A binder for this site on the mannitol-specific phosphotransferase enzyme IIA component from Micrococcales has a mixed chemical problem to solve. Greasy methionine, leucine and phenylalanine side chains share the surface with histidines, asparagines and positive charges, so covering the nonpolar parts risks burying polar groups without a partner.

The target sequence: MSAENTAADSTAADTSSEILQPTNVIARGTATSRDEAIREAGQLLVASGAVRADYIDSMFEREASVSTYMGNYLAIPHGTNKAKESILRSSLSIVRYPEPIDWNGKPVRFAVGIAGLNNEHLQILSKIAVVFSDEDEVQRLLDAGSSEEMFTLLEEVNEP

The starting nanobody: QVQLQESGGGLVQPGGSLRLSCAASGSISIVLEEGWYRQVPGKERELVATIYIAGNTDFADSARGRFTISRGNAKNTVYLQMNNLKPEDTAVYYCWSLQFNYFPEETWGQGTQVTVSS

A model of the two together, with the target as the first chain:
């Protein structure tokens, strides 16, 4: 069957990579403050077409309500429920920072921007949480030399 | 919808201990963060303790060293163990949960009164 190298394989790979795309993994983020990091993570979601620009305003609103710091250098900035109409598809962005960002007194080296619609992104979020609960995995992410290496370490997030 | 129910509040003498429980019921969801806030009448609700999905914990300075937070995973329950209680710990204690059930959402309990008096 000629389908072995066809659209089915491309479609499956494209679908998996669309939740966390390689272009949404940034090994050296430029933000130096919490609000800059939230905007940087959110702008990746905008640029990839996953959310409208006003989703970023809701990400600030959400952080102001209850911080999205999740332990082990991780923050997961995301929007409010009211912003669901600004989400066009489920997506993640991941930005690593060379120096810890002060996140209400907590150290953040990874800002993971989230736009979620379906159960698929629940599984991916759960996988992000599992990765960041493992200190050896966090250290490997901290030590990664490039965004490509980071993406490879996080590739399992895209698995069904 | 997720619902949170606190229990374990009450009247205790200074230096005493209480254990608050928060039971979650309703839809199955991923709990990203959960914990306890408290509110003194006329003041804003303030953080007491949280536990993150990764298992890390955080405490307000006023609680650090005296309070502990833990999960009863099999029961969908979070506990706040409060030791060496002081009159300034008198407040309504609210269970709080950040859950990812289709959308990230906060849920608050109804509150349980803790009174520390001599």

Numbering runs sequentially along each chain rather than by an antibody scheme. All structures and binding outcomes here are model predictions, with no experiment behind them. Each candidate is built on, and compared with, the best design so far, called the reference. The first reference is the starting nanobody, which the model cannot place reliably on the target.

Problem: What does L32V, a smaller branched side chain in the binder's CDR1, do?

Solution: Predicted binding is essentially unchanged. Neither version settles into a reliable position, so there are no contacts to compare.

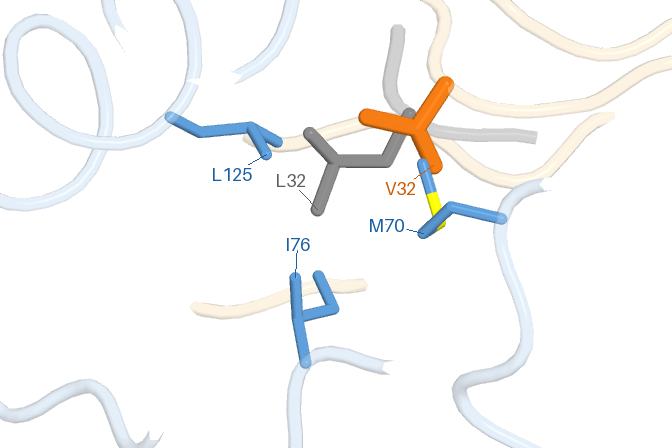
L32V near target M70, I76 and L125, with the old side chain gray, the new one orange and target residues blue. Only one of the repeated predictions is pictured each time, with dashes for its possible hydrogen bonds; the text follows the consensus of the predictions, so the two can differ.

Problem: What about Y52L/L98Y, which removes a ring from CDR2 and adds one to CDR3?

Solution: This is a poorer predicted binder. Its placement remains uncertain, leaving no structural explanation.

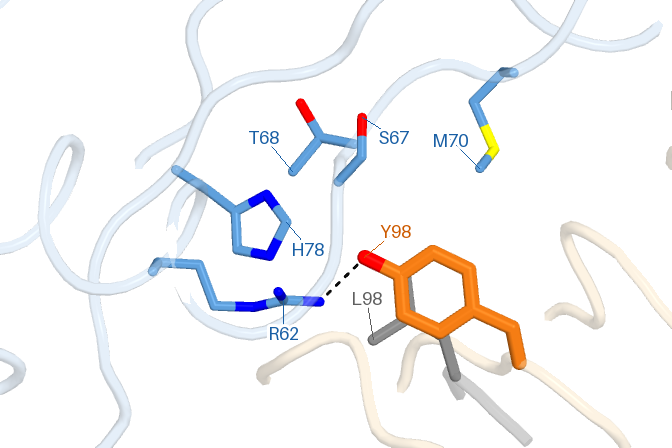
L98Y beside target R62, M70 and H78.

Problem: How does Y52R/L98I fare, with a positive charge and an isomer of leucine at those positions?

Solution: It gives a predicted loss. Again, the complex is too uncertain to say which change is responsible.

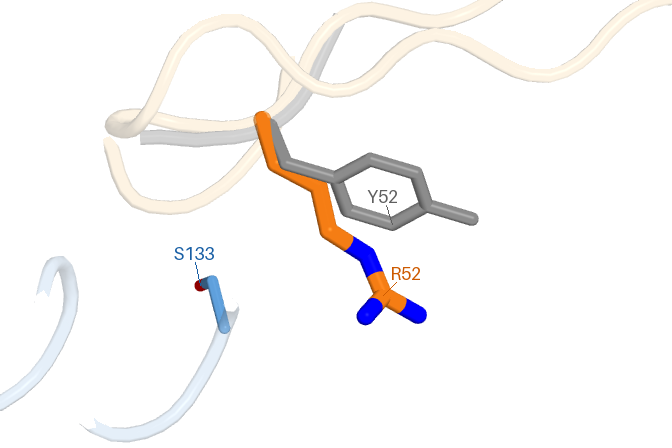
Y52R near target S133, with the old binder laid onto the new pose.

Problem: What happens with P104E, which replaces a rigid CDR3 proline with an acid?

Solution: The predicted gain is large, and this candidate becomes the reference. The nanobody now has a defined position, yet its E104 makes no consistent contact with the target, so direct contacts do not explain the gain. Removing proline may let the loop take a more suitable shape.

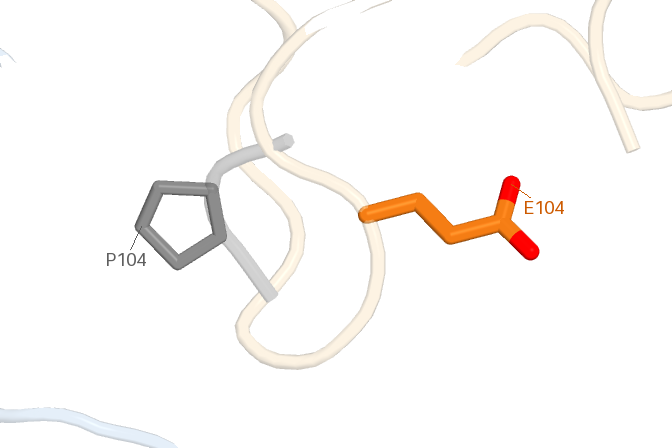
P104E, with the old binder laid onto the new pose and no target residue near enough to draw.

Problem: What follows from L32F/N56G, which enlarges a CDR1 side chain and deletes one in CDR2?

Solution: Predicted binding holds level, and the reference stays. Binder F32 keeps leucine's contacts with target M70 and L125 and adds I76, while G56 gives up asparagine's contacts with target G71 and N72. Binder A54 also trades target N72 for F132. These effects may cancel.

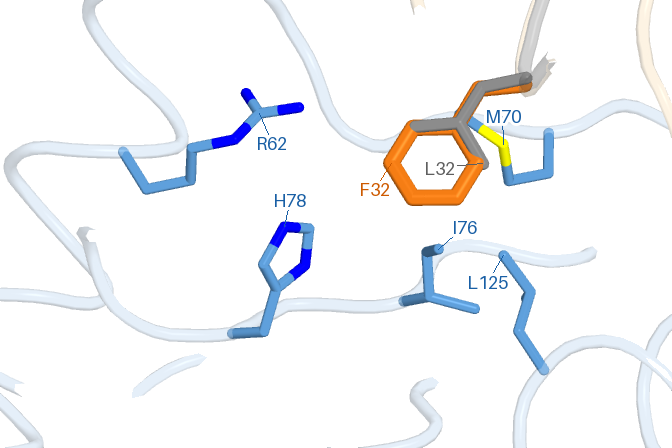
L32F among target M70, I76 and L125.

Problem: How about S29D/A54L, an acid in CDR1 and a longer hydrophobic side chain in CDR2?

Solution: The prediction hardly moves. Binder position 29 only grazes target L122 either way. Binder A54 lies against target G71 and N72, whereas leucine reaches M70, N72, L74, A129, F132 and S133. Touching more of the target brings this pair no evident benefit.

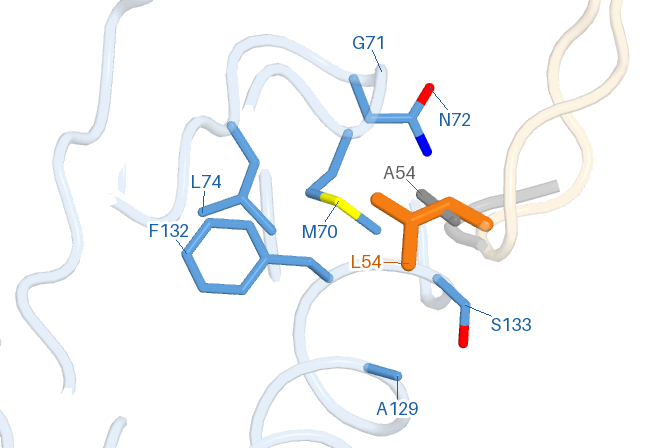
A54L among target M70, L74, A129 and F132.

Problem: What does removing two aromatic rings with Y52I/F103G do?

Solution: The result is a far poorer predicted binder. In the reference, binder Y52 rests on target Y69, M70 and G71, and F103 on N81. The candidate can no longer be placed reliably, perhaps because both CDR2 and CDR3 lose support.

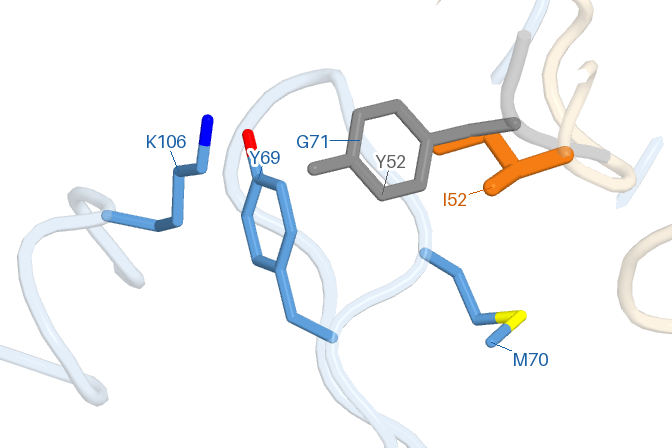
Y52I beside target Y69, M70 and G71.

Problem: And Y52Q/N56H, an amide and an imidazole in CDR2?

Solution: A large predicted loss follows. Binder Y52 and N56 together cover the target loop from Y69 to N72, and with both replaced the position becomes uncertain. That loop may need a close fit, though the two changes cannot be separated.

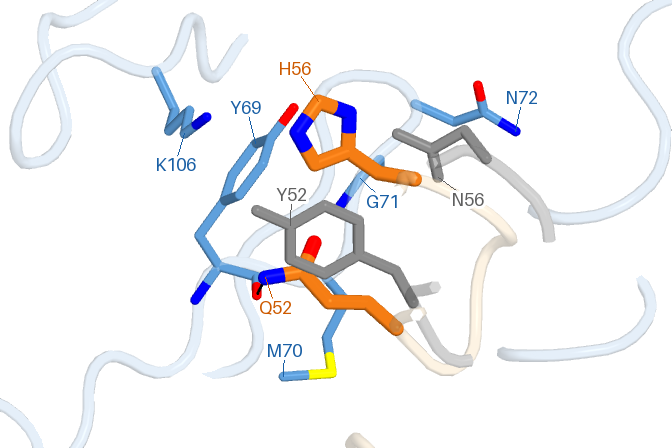
Y52Q/N56H along target Y69 to N72.

Problem: What does shrinking a CDR3 side chain with Y102T do?

Solution: It is a predicted tie. Binder Y102 leans on target N81, while threonine only brushes N118. Elsewhere, binder E104 meets target R62, as A54 leaves N72 and L98 leaves V66. The tyrosine ring appears dispensable here.

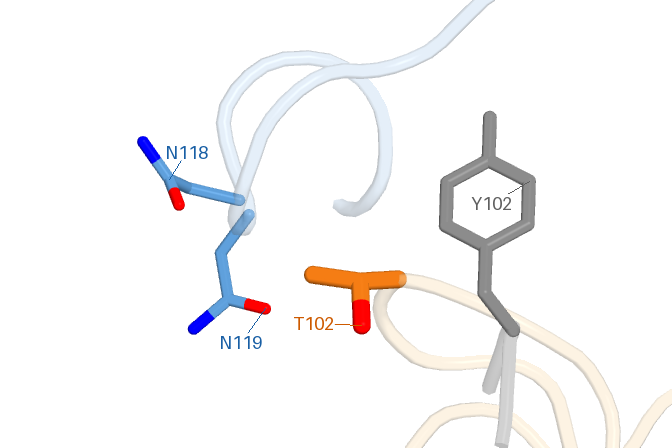
Y102T near target N118 and N119, with the old binder laid onto the new pose.

Problem: How does S29T/A54H fare, enlarging side chains in CDR1 and CDR2?

Solution: Predicted binding falls sharply, and the placement becomes unreliable. Binder S29 hardly reaches target L122, while A54 sits directly against G71 and N72. Since leucine was tolerated at 54, histidine's polarity or rigid shape is a likelier culprit than size alone, but S29T is not ruled out.

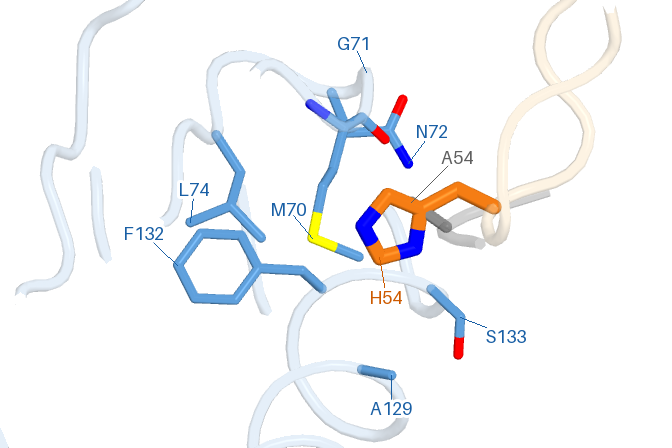
A54H among target G71, N72, L74 and F132.

Problem: What comes of N56D/F103E, which puts an acid in both CDR2 and CDR3?

Solution: This is a better predicted binder and the new reference. Binder D56 keeps asparagine's contacts with target G71 and N72, adding hydrogen bonds to Y69 and the N72 backbone. Binder E103 stays against target N81 and hydrogen bonds to it, which phenylalanine's ring cannot do. Neighboring Y102 gains contact with target H78 and hydrogen bonds to the N81 and G116 backbones. Better polar pairing plausibly explains the gain, though neither change is isolated.

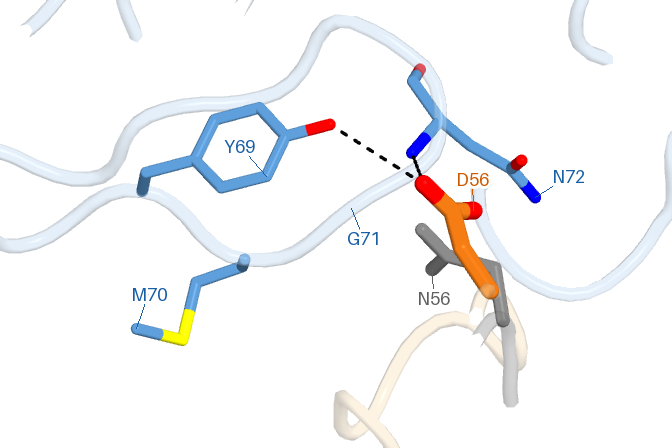
N56D beside target Y69, G71 and N72.

Problem: What about E33R/F100Y, a charge reversal in CDR1 and an added hydroxyl in CDR3?

Solution: The pair brings a predicted loss. Binder E33 has no steady partner, and arginine merely skims target V66, S67 and Y69. Binder Y100 keeps phenylalanine's contacts with target H78, H121 and L125 and adds L122, but Y102 loses T80 and its backbone bond to N81. Either the new charge or a hydroxyl near leucines could be the cost.

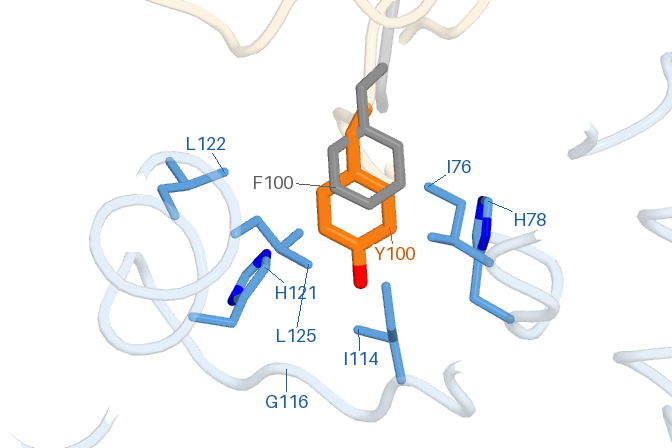
F100Y among target H78, H121, L122 and L125.

Problem: What does A54L do alone on this reference?

Solution: Predicted binding stays about the same. The leucine keeps alanine's backbone bond to target M70 and spreads onto L74 and S133, and binder Y52 reaches target K106. However, binder I53 leaves target A129, and D56 no longer lies against N72. The extra bulk seems to gain surface at its neighbors' expense.

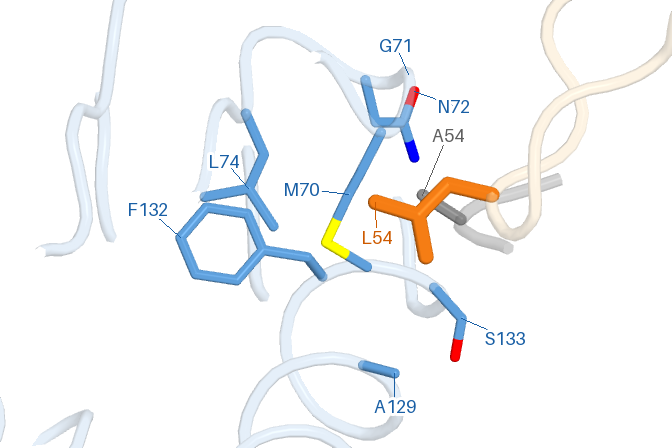
A54L among target M70, N72, L74 and F132.

Problem: How does Y52K/D56Q fare, making CDR2 more positive?

Solution: It is a poorer predicted binder, and it sits differently. Binder K52 bonds to the target's Y69 backbone and touches M70, but loses tyrosine's contact with G71. Q56 gives up aspartate's bonds to target Y69 and N72 for a backbone bond to M70. The salt bridge from binder D58 to target K106 also disappears, possibly because added positive charge suits that neighborhood poorly.

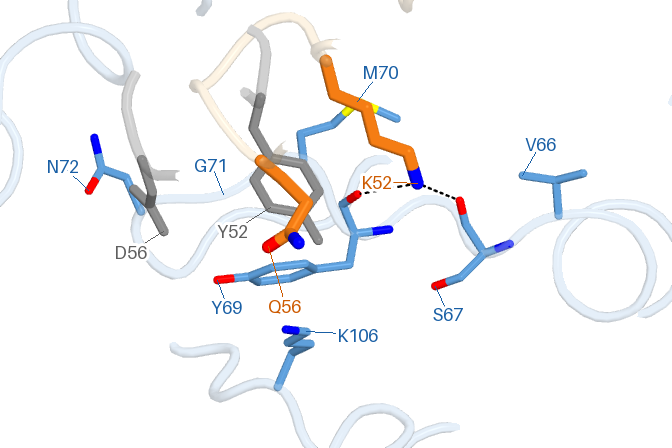
Y52K/D56Q near target Y69, M70, N72 and K106.

Problem: What happens with two tryptophans, L32W/Y52W?

Solution: The predicted loss is large. Binder W32 adds target H78 to leucine's M70, I76 and L125, while W52 trades G71 for K106 and bonds to the Y69 backbone. Meanwhile, binder Y102 loses target H78 and T80. The bulky rings may disturb the fit, but the contacts do not explain so steep a drop.

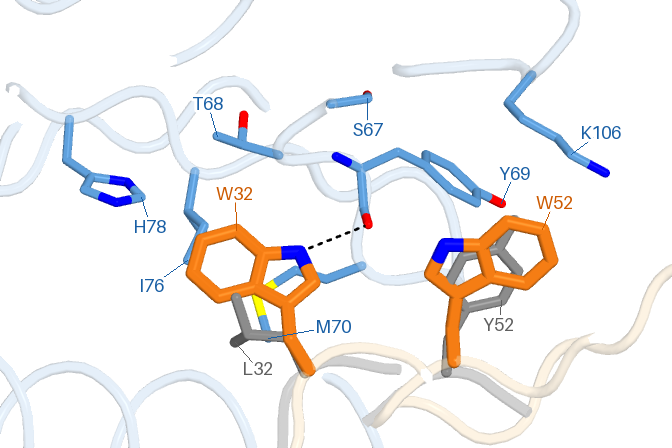
L32W/Y52W near target Y69, M70, I76 and H78.

Problem: What does A54V/Y102E do, with a small branched side chain in CDR2 and another acid in CDR3?

Solution: It delivers a predicted gain and becomes the reference. Binder V54 touches target G71, N72, A129 and F132, giving up alanine's backbone bonds. E102 keeps a backbone bond to target N81 but sheds tyrosine's contacts with H78, G79, T80, G116 and H121. Binder I30 also leaves target S126, and D56 loses its bond to Y69. Valine may fit snugly, or the acid may suit a site with positive charges, but the contacts cannot settle which.

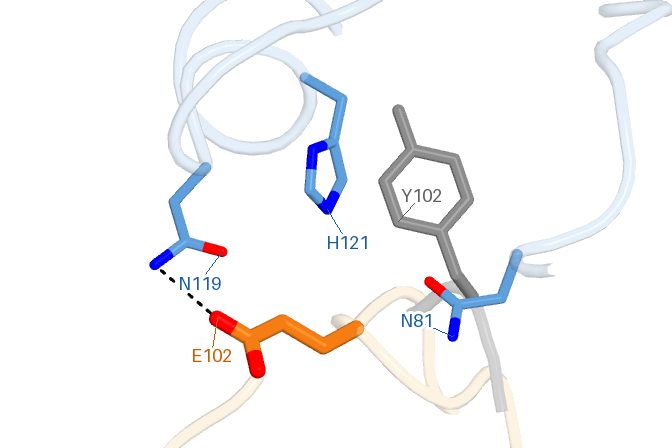
Y102E near target N81, N119 and H121, with the old binder laid onto the new pose.

Problem: What about I28D/S29F, which swaps the polar and greasy positions in CDR1?

Solution: There is no appreciable predicted difference. Neither original residue steadily contacts the target, nor does F29, and D28 only grazes target L122. Both positions seem peripheral.

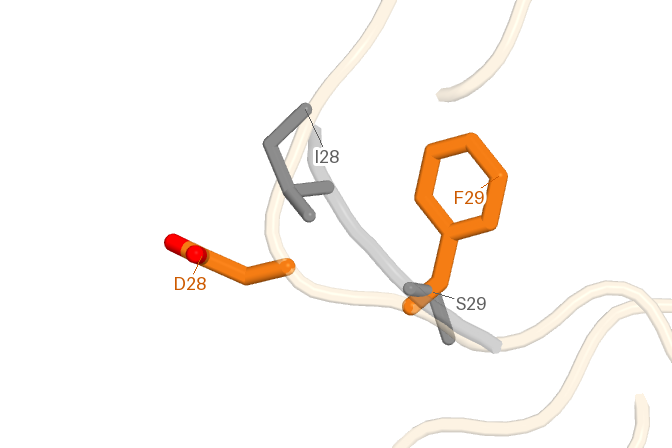
I28D/S29F, with no target residue near enough to draw.

Problem: How does I28D/V54L fare, pairing that acid with a longer side chain in CDR2?

Solution: This candidate is a poorer predicted binder. Binder D28 again just skims target L122, while L54 adds M70, L74 and S133 to valine's contacts. Binder Y52 gains target K106 and D56 regains its Y69 bond, but L32 loses M70, Y52 loses G71 and I53 loses A129. Crowding by leucine is plausible, although I28D may contribute.

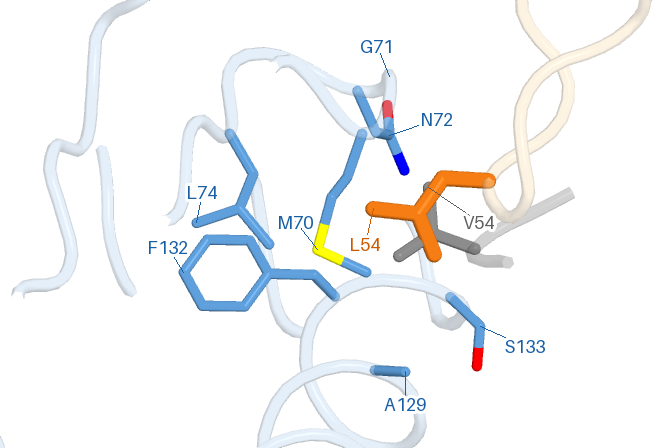
V54L among target M70, L74, A129 and F132.

The best design overall carries A54V/N56D/Y102E/F103E/P104E. It is a far better predicted binder than the start, with a confidently modelled interface.

Its sequence: QVQLQESGGGLVQPGGSLRLSCAASGSISIVLEEGWYRQVPGKERELVATIYIVGDTDFADSARGRFTISRGNAKNTVYLQMNNLKPEDTAVYYCWSLQFNEEEEETWGQGTQVTVSS

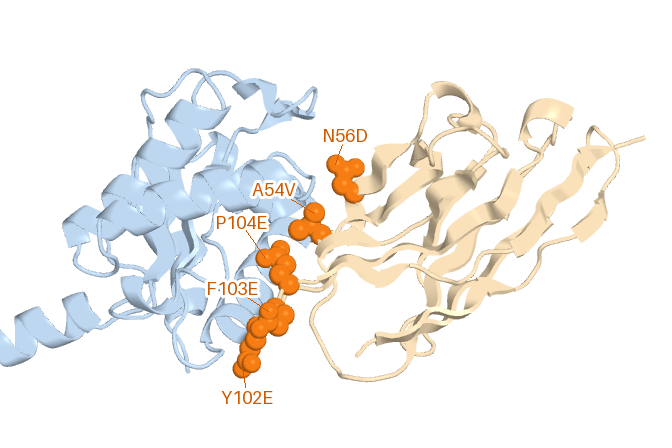
The final complex, with the target pale blue, the binder pale orange and side chains that differ from the start as orange spheres.

The predictions favor a hydrophobic center of moderate bulk. Binder L32 covers target M70 and L125, F100 meets H78, H121 and L125, and I30, I53 and L98 touch L122, A129 and V66 respectively. Tyrosine is favored at binder 52, along target Y69 to G71: every candidate replacing it loses ground, though each carries a second change. Binder 54 appears to suit a compact nonpolar side chain such as valine, against target A129 and F132.

Around that center, the predictions favor acids. Binder D56 bonds to the target's N72 backbone, D58 pairs with K106, and E104 pairs with R62 and bonds to H78. Binder E102 holds target N81 through its backbone, while E103 keeps no steady contact in the final model. The predictions argue against proline at binder 104 and, less firmly, against positive charges at 33 or 52, histidine at 54 and paired tryptophans at 32 and 52. Larger side chains repeatedly touch more of this target without improving predicted binding.